# Fitting a minibinder to a gluconate 2-dehydrogenase subunit 3 family protein

A binder at this site has to cover a largely helical surface where leucines, valines and a tyrosine lie among charged and polar side chains. The problem is to bury the greasy parts without stranding the polar ones. The target is a gluconate 2-dehydrogenase subunit 3 family protein from Gammaproteobacteria, and the minibinder has 63 residues. Nothing here was measured: structures and outcomes alike are computed predictions.

Target sequence: MSNIIASNIFLSENENRTLMALLELIIPADIDRGMPSAADLDFVRYLEEFASKEIPAIKNELEILNNTAEEETGNPFFKLGNEEQREFCNQQRETNRRFVRTILVQTLNCYYQDDKVLTALGRKSGAPFPEGNEVLQGDLTLLDPVRKRGNIYRKWE

Starting binder: MDREYKIPDEYKEILEAYIKGEITFAEFIRAFDELVEENKEDYTSEELREIFREFIKKFEELL

The two are predicted to dock like this:
Amino acid sequence: MSNIIASNIFLSENENRTLMALLELIIPADIDRGMPSAADLDFVRYLEEFASKEIPAIKNELEILNNTAEEETGNPFFKLGNEEQREFCNQQRETNRRFVRTILVQTLNCYYQDDKVLTALGRKSGAPFPEGNEVLQGDLTLLDPVRKRGNIYRKWE
Amino acid sequence: MDREYKIPDEYKEILEAYIKGEITFAEFIRAFDELVEENKEDYTSEELREIFREFIKKFEELL
Repeated sequence: MSNIIASNIFLSENENRTLMALLELIIPADIDRGMPSAADLDFVRYLEEFASKEIPAIKNELEILNNTAEEETGNPFFKLGNEEQREFCNQQRETNRRFVRTILVQTLNCYYQDDKVLTALGRKSGAPFPEGNEVLQGDLTLLDPVRKRGNIYRKWE
Repeated sequence: MDREYKIPDEYKEILEAYIKGEITFAEFIRAFDELVEENKEDYTSEELREIFREFIKKFEELL
């Protein structure tokens, strides 16, 4: 049996802190829709069961992220504020294809195929609010499409 | 025998905008979640898994 200090034996403490901060940043929780954050899922267990070949690459990308952040800001990634973390991830996306191919892709695979996430998506929207006896909520996505009411949708109709 | 799933061309534009750096990853995820919400009643959970798998394949192809 490997030394188990946390729920995973493949990540160092700093790598795990980096991963948790990164998962929270990539897919934050959406309380209004009952959707968990990616950090609320057991991503390491997902990797062990379904993507174990990717673990060495993911460890490497977590170390690169921290080392690059420390070189550029004086702090490792997991110590940056939320806004700095976001900007840094965007830079990595543009300059580091391996980060996108390993971290982002596996996060999406873990999240959108998780049974708890799919169950949350299968619930009717707006169900837990005071409109509990109503099947459809009135303004779930109405405000977002308003900015696109213009010319683009004329081709659809 | 594969079904062609109904995923609007709109998220293709959003995916390209994300890859080009014009929108953040959070904005991309929100737009993707909205497309799923609009279509989830048309699909079973197993079909949704296949849709996500195909979407992520297309995401990888654009890298």

The binder meets the target mainly through its second and third helices. Every change is to the binder, and each trial is compared with the best design so far.

## Trial 1: F25→A + S45→Y + L63→R

Binder F25, in helix 2, rests on target I26 and L104. S45, in helix 3, grazes target L118, and the terminal L63 lies against target V100 and R101. The variant is expected to be a weaker binder. It finds no reliable pose, so its contacts cannot be read. Losing the phenyl ring or bringing arginine near target R101 could each be costly.

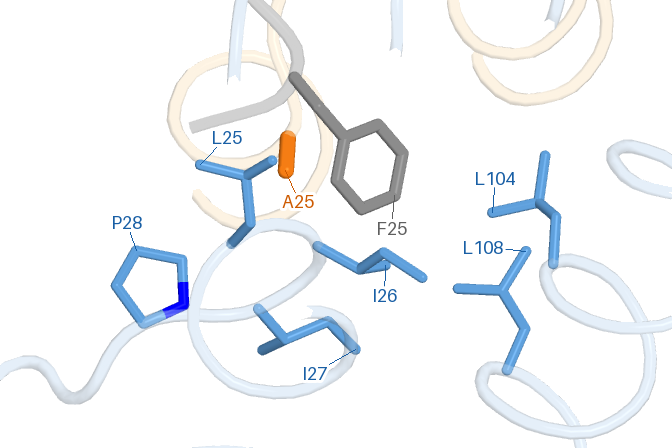
F25→A near target I26 and L104, with the old side chain gray, the new one orange and target residues blue. The close-ups each come from a single predicted structure, whose polar contacts are dashed; the discussion ignores those that don't recur across predictions.

## Trial 2: Y18→R + I23→L + I56→Y

Y18, in helix 1, leans on target R93, to which the backbone of loop residue I23 hydrogen-bonds. I56, in helix 3, meets target L108 and N109. These changes are predicted to be damaging, and the binding mode becomes uncertain. Arginine may repel target R93, or tyrosine may overfill the isoleucine's space.

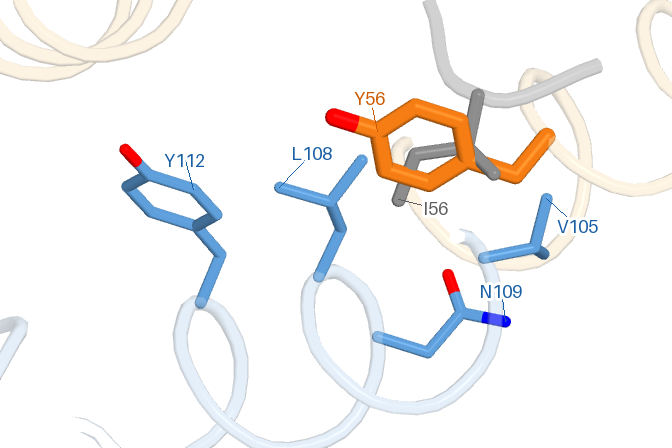
I56→Y beside target V105, L108, N109 and Y112.

## Trial 3: F32→V + R49→Y + F59→Y

F32, in helix 2, contacts target Y112. In helix 3, R49 pairs with target D115 and touches L118, while F59 covers target V105 and L108. The set is expected to reduce affinity. No dependable complex emerges, perhaps because tyrosine cannot replace the salt bridge, though the other changes also disturb hydrophobic contacts.

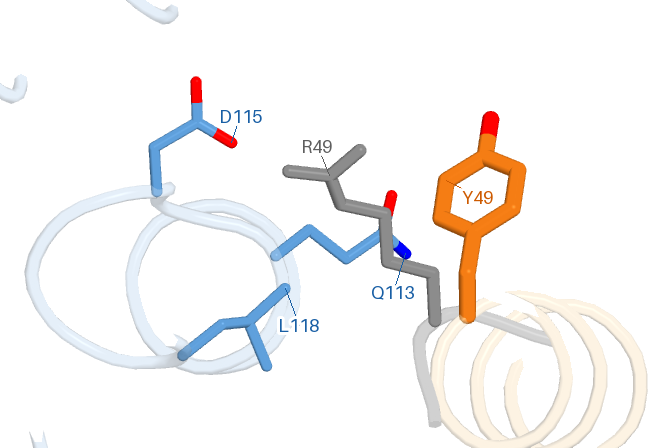
R49→Y near target Q113, D115 and L118, with the variant laid onto the earlier pose.

## Trial 4: F25→W + S45→A + F59→M

F25 sits on target I26 and L104, S45 at the edge of L118, and F59 on V105 and L108. The combination is predicted to be tolerated, with no advantage, and is not kept. W25 retains both partners, A45 still grazes target L118, and M59 holds only L108. Large hydrophobic substitutes seem able to do much the same job.

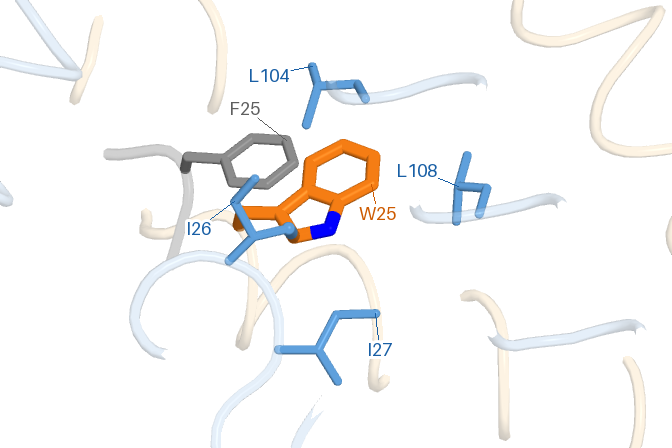
F25→W among target I26, I27, L104 and L108.

## Trial 5: R30→K + F52→N

R30, in helix 2, has no steady partner, whereas F52, in helix 3, packs against target Y112, L118 and L121. The pair is expected to enhance affinity greatly and is carried forward.

N52 still touches target Y112 and now hydrogen-bonds to its backbone. The binder shifts, bringing D33 and E37 against target L121 and letting K40 bond to the backbone of L118, while the bond from I23 to target R93 is lost. A small amide may allow closer seating than the ring does. K30 makes no steady contact, but its contribution cannot be separated out.

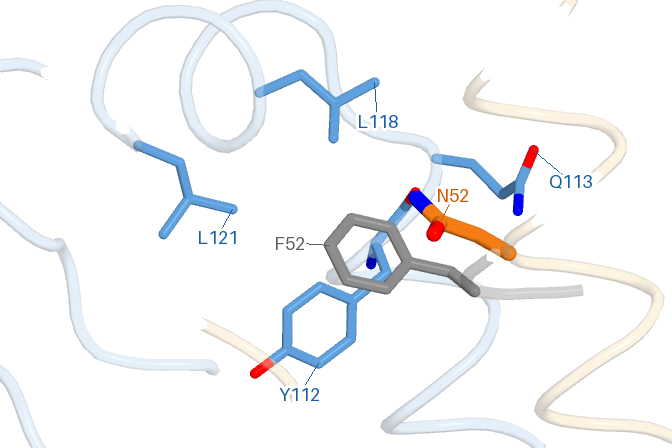
F52→N beside target Y112, Q113, L118 and L121.

## Trial 6: E10→I + E34→M

Neither E10, in helix 1, nor E34, in helix 2, now contacts the target consistently. Replacing both is predicted to be damaging. M34 reaches target D139 and L140, but D33 leaves target L121 and K40 loses its bond to L118. The new contact may come at the expense of better ones.

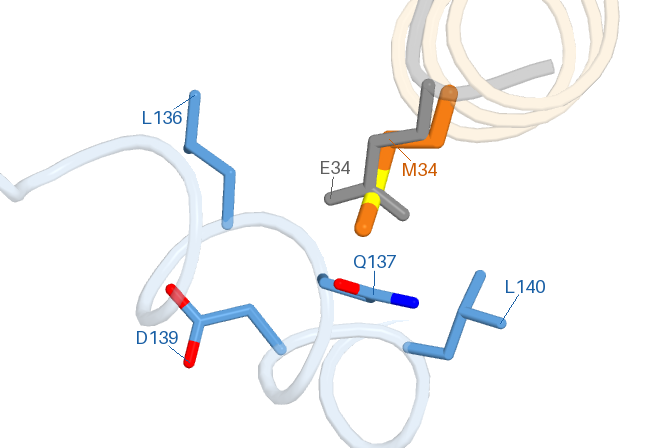
E34→M near target D139 and L140, with the old binder laid onto the new pose.

## Trial 7: E38→D

E38, in helix 2, has no lasting target contact. Shortening it is expected to reduce affinity. D38 has no partner either, yet K40 loses its bond to target L118 and F59 slips off L104. Local contacts do not explain this, although aspartate generally suits helices less well.

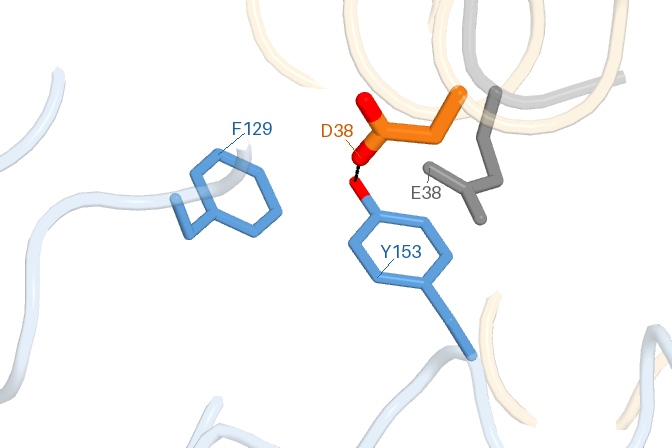
E38→D with target F129 and Y153, the old binder laid onto the new pose.

## Trial 8: E27→Y + K30→W + L63→P

Binder E27 and K30, in helix 2, lack steady partners. L63 touches target V100 and R101 and bonds through its backbone to R97. A weaker binder is expected. Neither new aromatic engages the target, and P63 only brushes R101. The lost terminal contacts are a plausible cause.

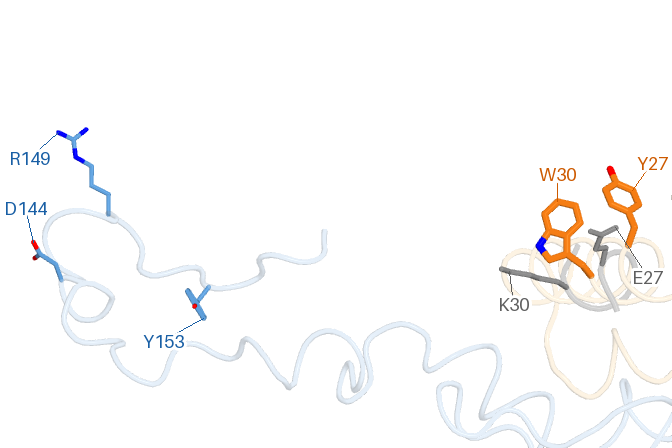
E27→Y + K30→W with target D144, R149 and Y153.

## Trial 9: E37→Q + L48→I + E60→A

E37, in helix 2, lies on target L121. In helix 3, L48 skims target L118, and E60 contacts V105 and forms a salt bridge with R101. Together the changes are predicted to be advantageous, and all are kept.

Q37 adds a hydrogen bond to the backbone of target L121, plausibly because an amide can donate where a carboxylate cannot. I48 remains marginal, and A60 keeps the packing without the salt bridge. No change is tested alone.

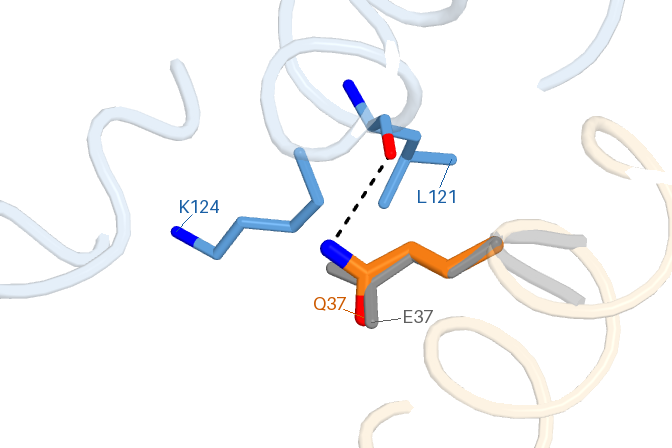
E37→Q beside target L121 and K124, with the old binder laid onto the new pose.

## Trial 10: N52→Y + R53→Y

N52 bonds to the backbone of target Y112, and its neighbor R53 just reaches target N109. This variant is expected to be a much weaker binder. It has no trustworthy pose. The result fits the idea that position 52 prefers a small amide to a ring, though Y53 may share the blame.

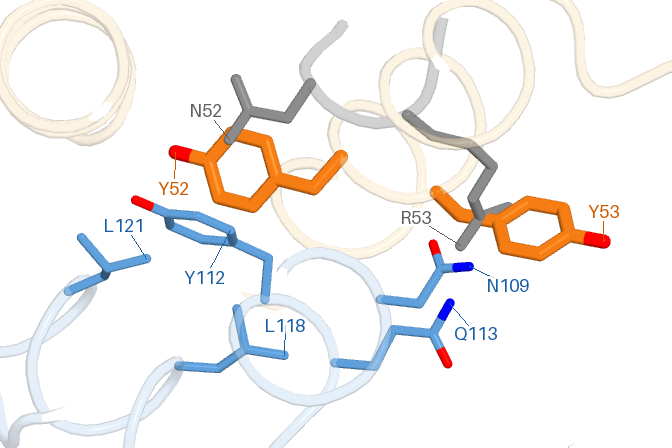
N52→Y + R53→Y near target N109, Y112, Q113, L118 and L121.

## Trial 11: E13→R + F32→I + E38→D

F32 packs on target Y112, while E13, in helix 1, and E38 have no steady partners. Affinity is expected to stay about the same, and the changes are dropped. I32 preserves the contact, suggesting that aromaticity is dispensable here. R13 and D38 stay unengaged, and the earlier cost of E38→D is either absent or offset.

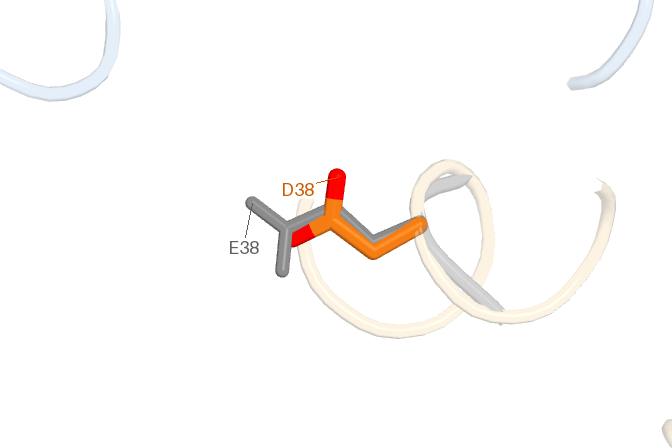
E38→D, with the old binder laid onto the new pose and no target residue close enough to draw.

## Trial 12: F25→V + V36→F

F25 spans target I26 and L104, and V36, in helix 2, touches target L121. The exchange is predicted to be severely damaging. V25 reaches only I26, while F36 contacts target Y112 instead of L121 and D33 loses its packing there. Too little bulk at 25, too much at 36, or both could be responsible.

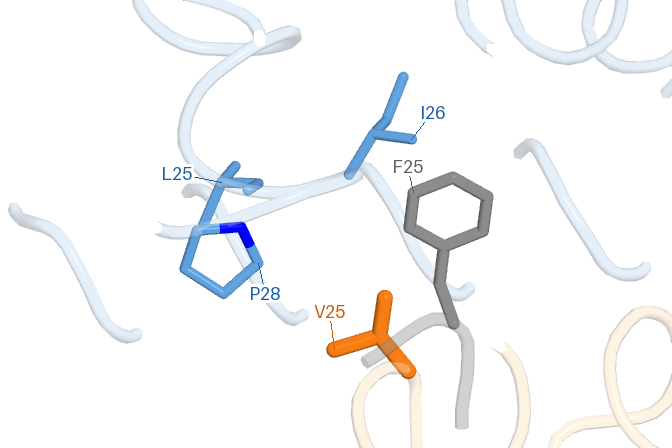
F25→V beside target L25, I26 and P28, with the old binder laid onto the new pose.

## Trial 13: E38→Q + D42→E + R49→Y

E38 and D42, in helix 2, hold no steady contacts. R49 pairs with target D115, bonds to the backbone of Q113, and packs on Q113 and L118. The changes are expected to reduce affinity sharply. As in trial 3, a variant carrying Y49 has no convincing pose, which implicates the loss of arginine without isolating it.

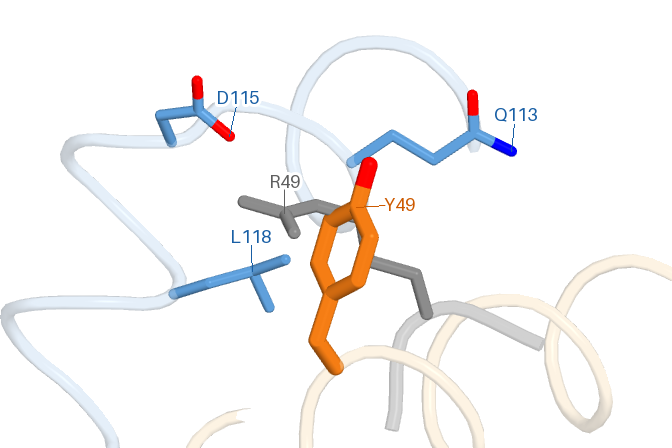
R49→Y beside target Q113, D115 and L118.

## Trial 14: L63→T

The terminal L63 now packs only on target R101. With threonine, the design is expected to be a stronger binder, and the change is kept. T63 gives up that packing and bonds through its backbone to target R97. Elsewhere F25 gains target R93 and I56 gains Y112. A small polar residue may let the chain end settle better among the arginines.

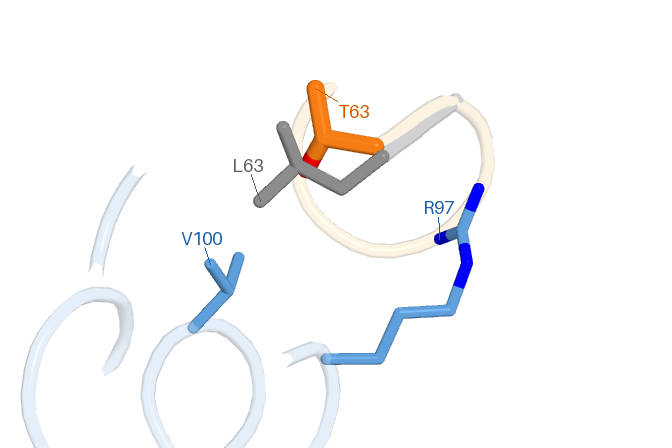
L63→T near target R97 and V100, with the old binder laid onto the new pose.

## Trial 15: I29→V + D33→N + E38→D

In helix 2, I29 touches target Y112 and E38 is unengaged. Binder D33 forms a salt bridge with target R33, hydrogen-bonds to Y112 and contacts L121. These changes are predicted to be very damaging.

V29 moves to target I27. N33 keeps the hydrogen bond but cannot form the salt bridge, and binder D38 pairs with target R33 instead. In the shifted pose, R49 loses its bonds to target Q113 and D115. The relocated charge pair seems a poor substitute.

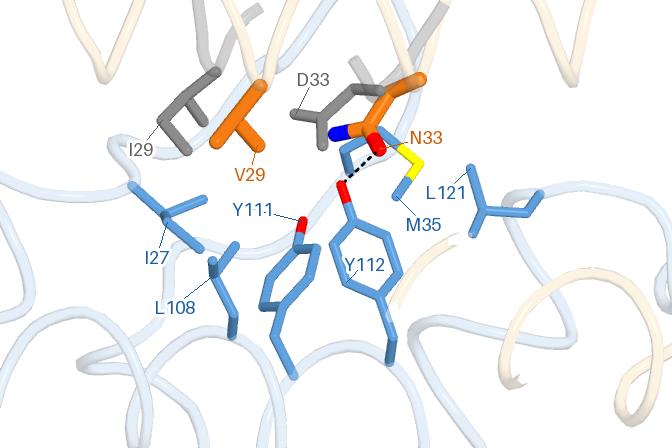
D33→N + I29→V near target I27, M35, Y112 and L121, with the old binder laid onto the new pose.

## Trial 16: D33→N + E34→K + S45→M

Binder D33 engages target R33, Y112 and L121, E34 has no steady partner, and S45 grazes target L118. A much weaker binder is expected. M45 packs on L118, but N33 again forfeits the salt bridge, and K34 puts positive charge beside target R33. R49 also leaves target Q113. Unfavorable charge around target R33 is a likely cause.

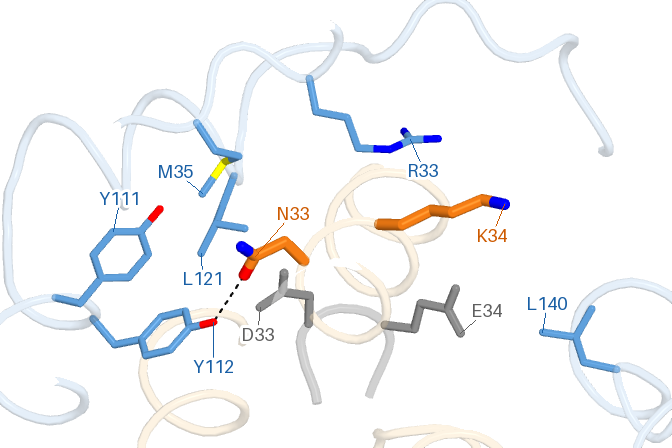
D33→N + E34→K near target R33, M35, Y112 and L121.

## What this target wants from a binder

The best design overall comes from trial 14 and carries R30→K + E37→Q + L48→I + F52→N + E60→A + L63→T. It has a confidently modelled interface and is expected to be a much stronger binder than the start.

Final binder: MDREYKIPDEYKEILEAYIKGEITFAEFIKAFDELVQENKEDYTSEEIREINREFIKKFAELT

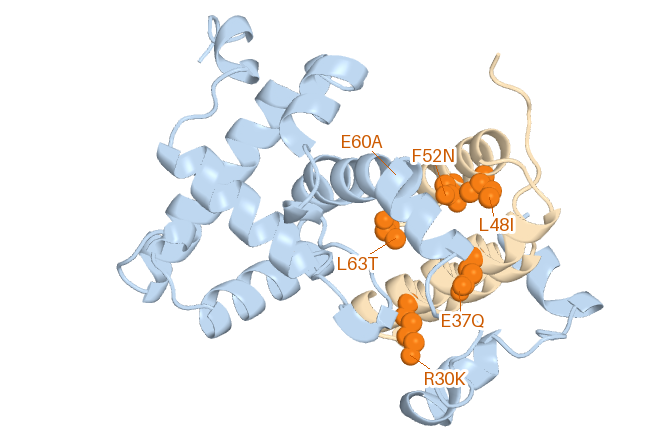
The final complex, with the target pale blue, the binder pale orange and changed side chains as orange spheres.

The predictions favor a hydrophobic face on helices 2 and 3. Binder position 25 takes a large aromatic over target I26 and L104. Nonpolar residues at 29, 32, 56 and 59 cover target L104, L108 and Y112, and a compact one at 36 meets L121.

They also favor well-placed polar groups: binder D33 opposite target R33, binder R49 opposite target D115, and amides at 37 and 52 bonding to the backbone of target L121 and Y112. Threonine is preferred to leucine at 63, the one gain traced to a single change.

The predictions argue against shrinking position 25, putting rings at 36 or 52, neutralizing 33 or 49, and adding positive charge near target R33. These warnings come from combined changes, so each remains an inference.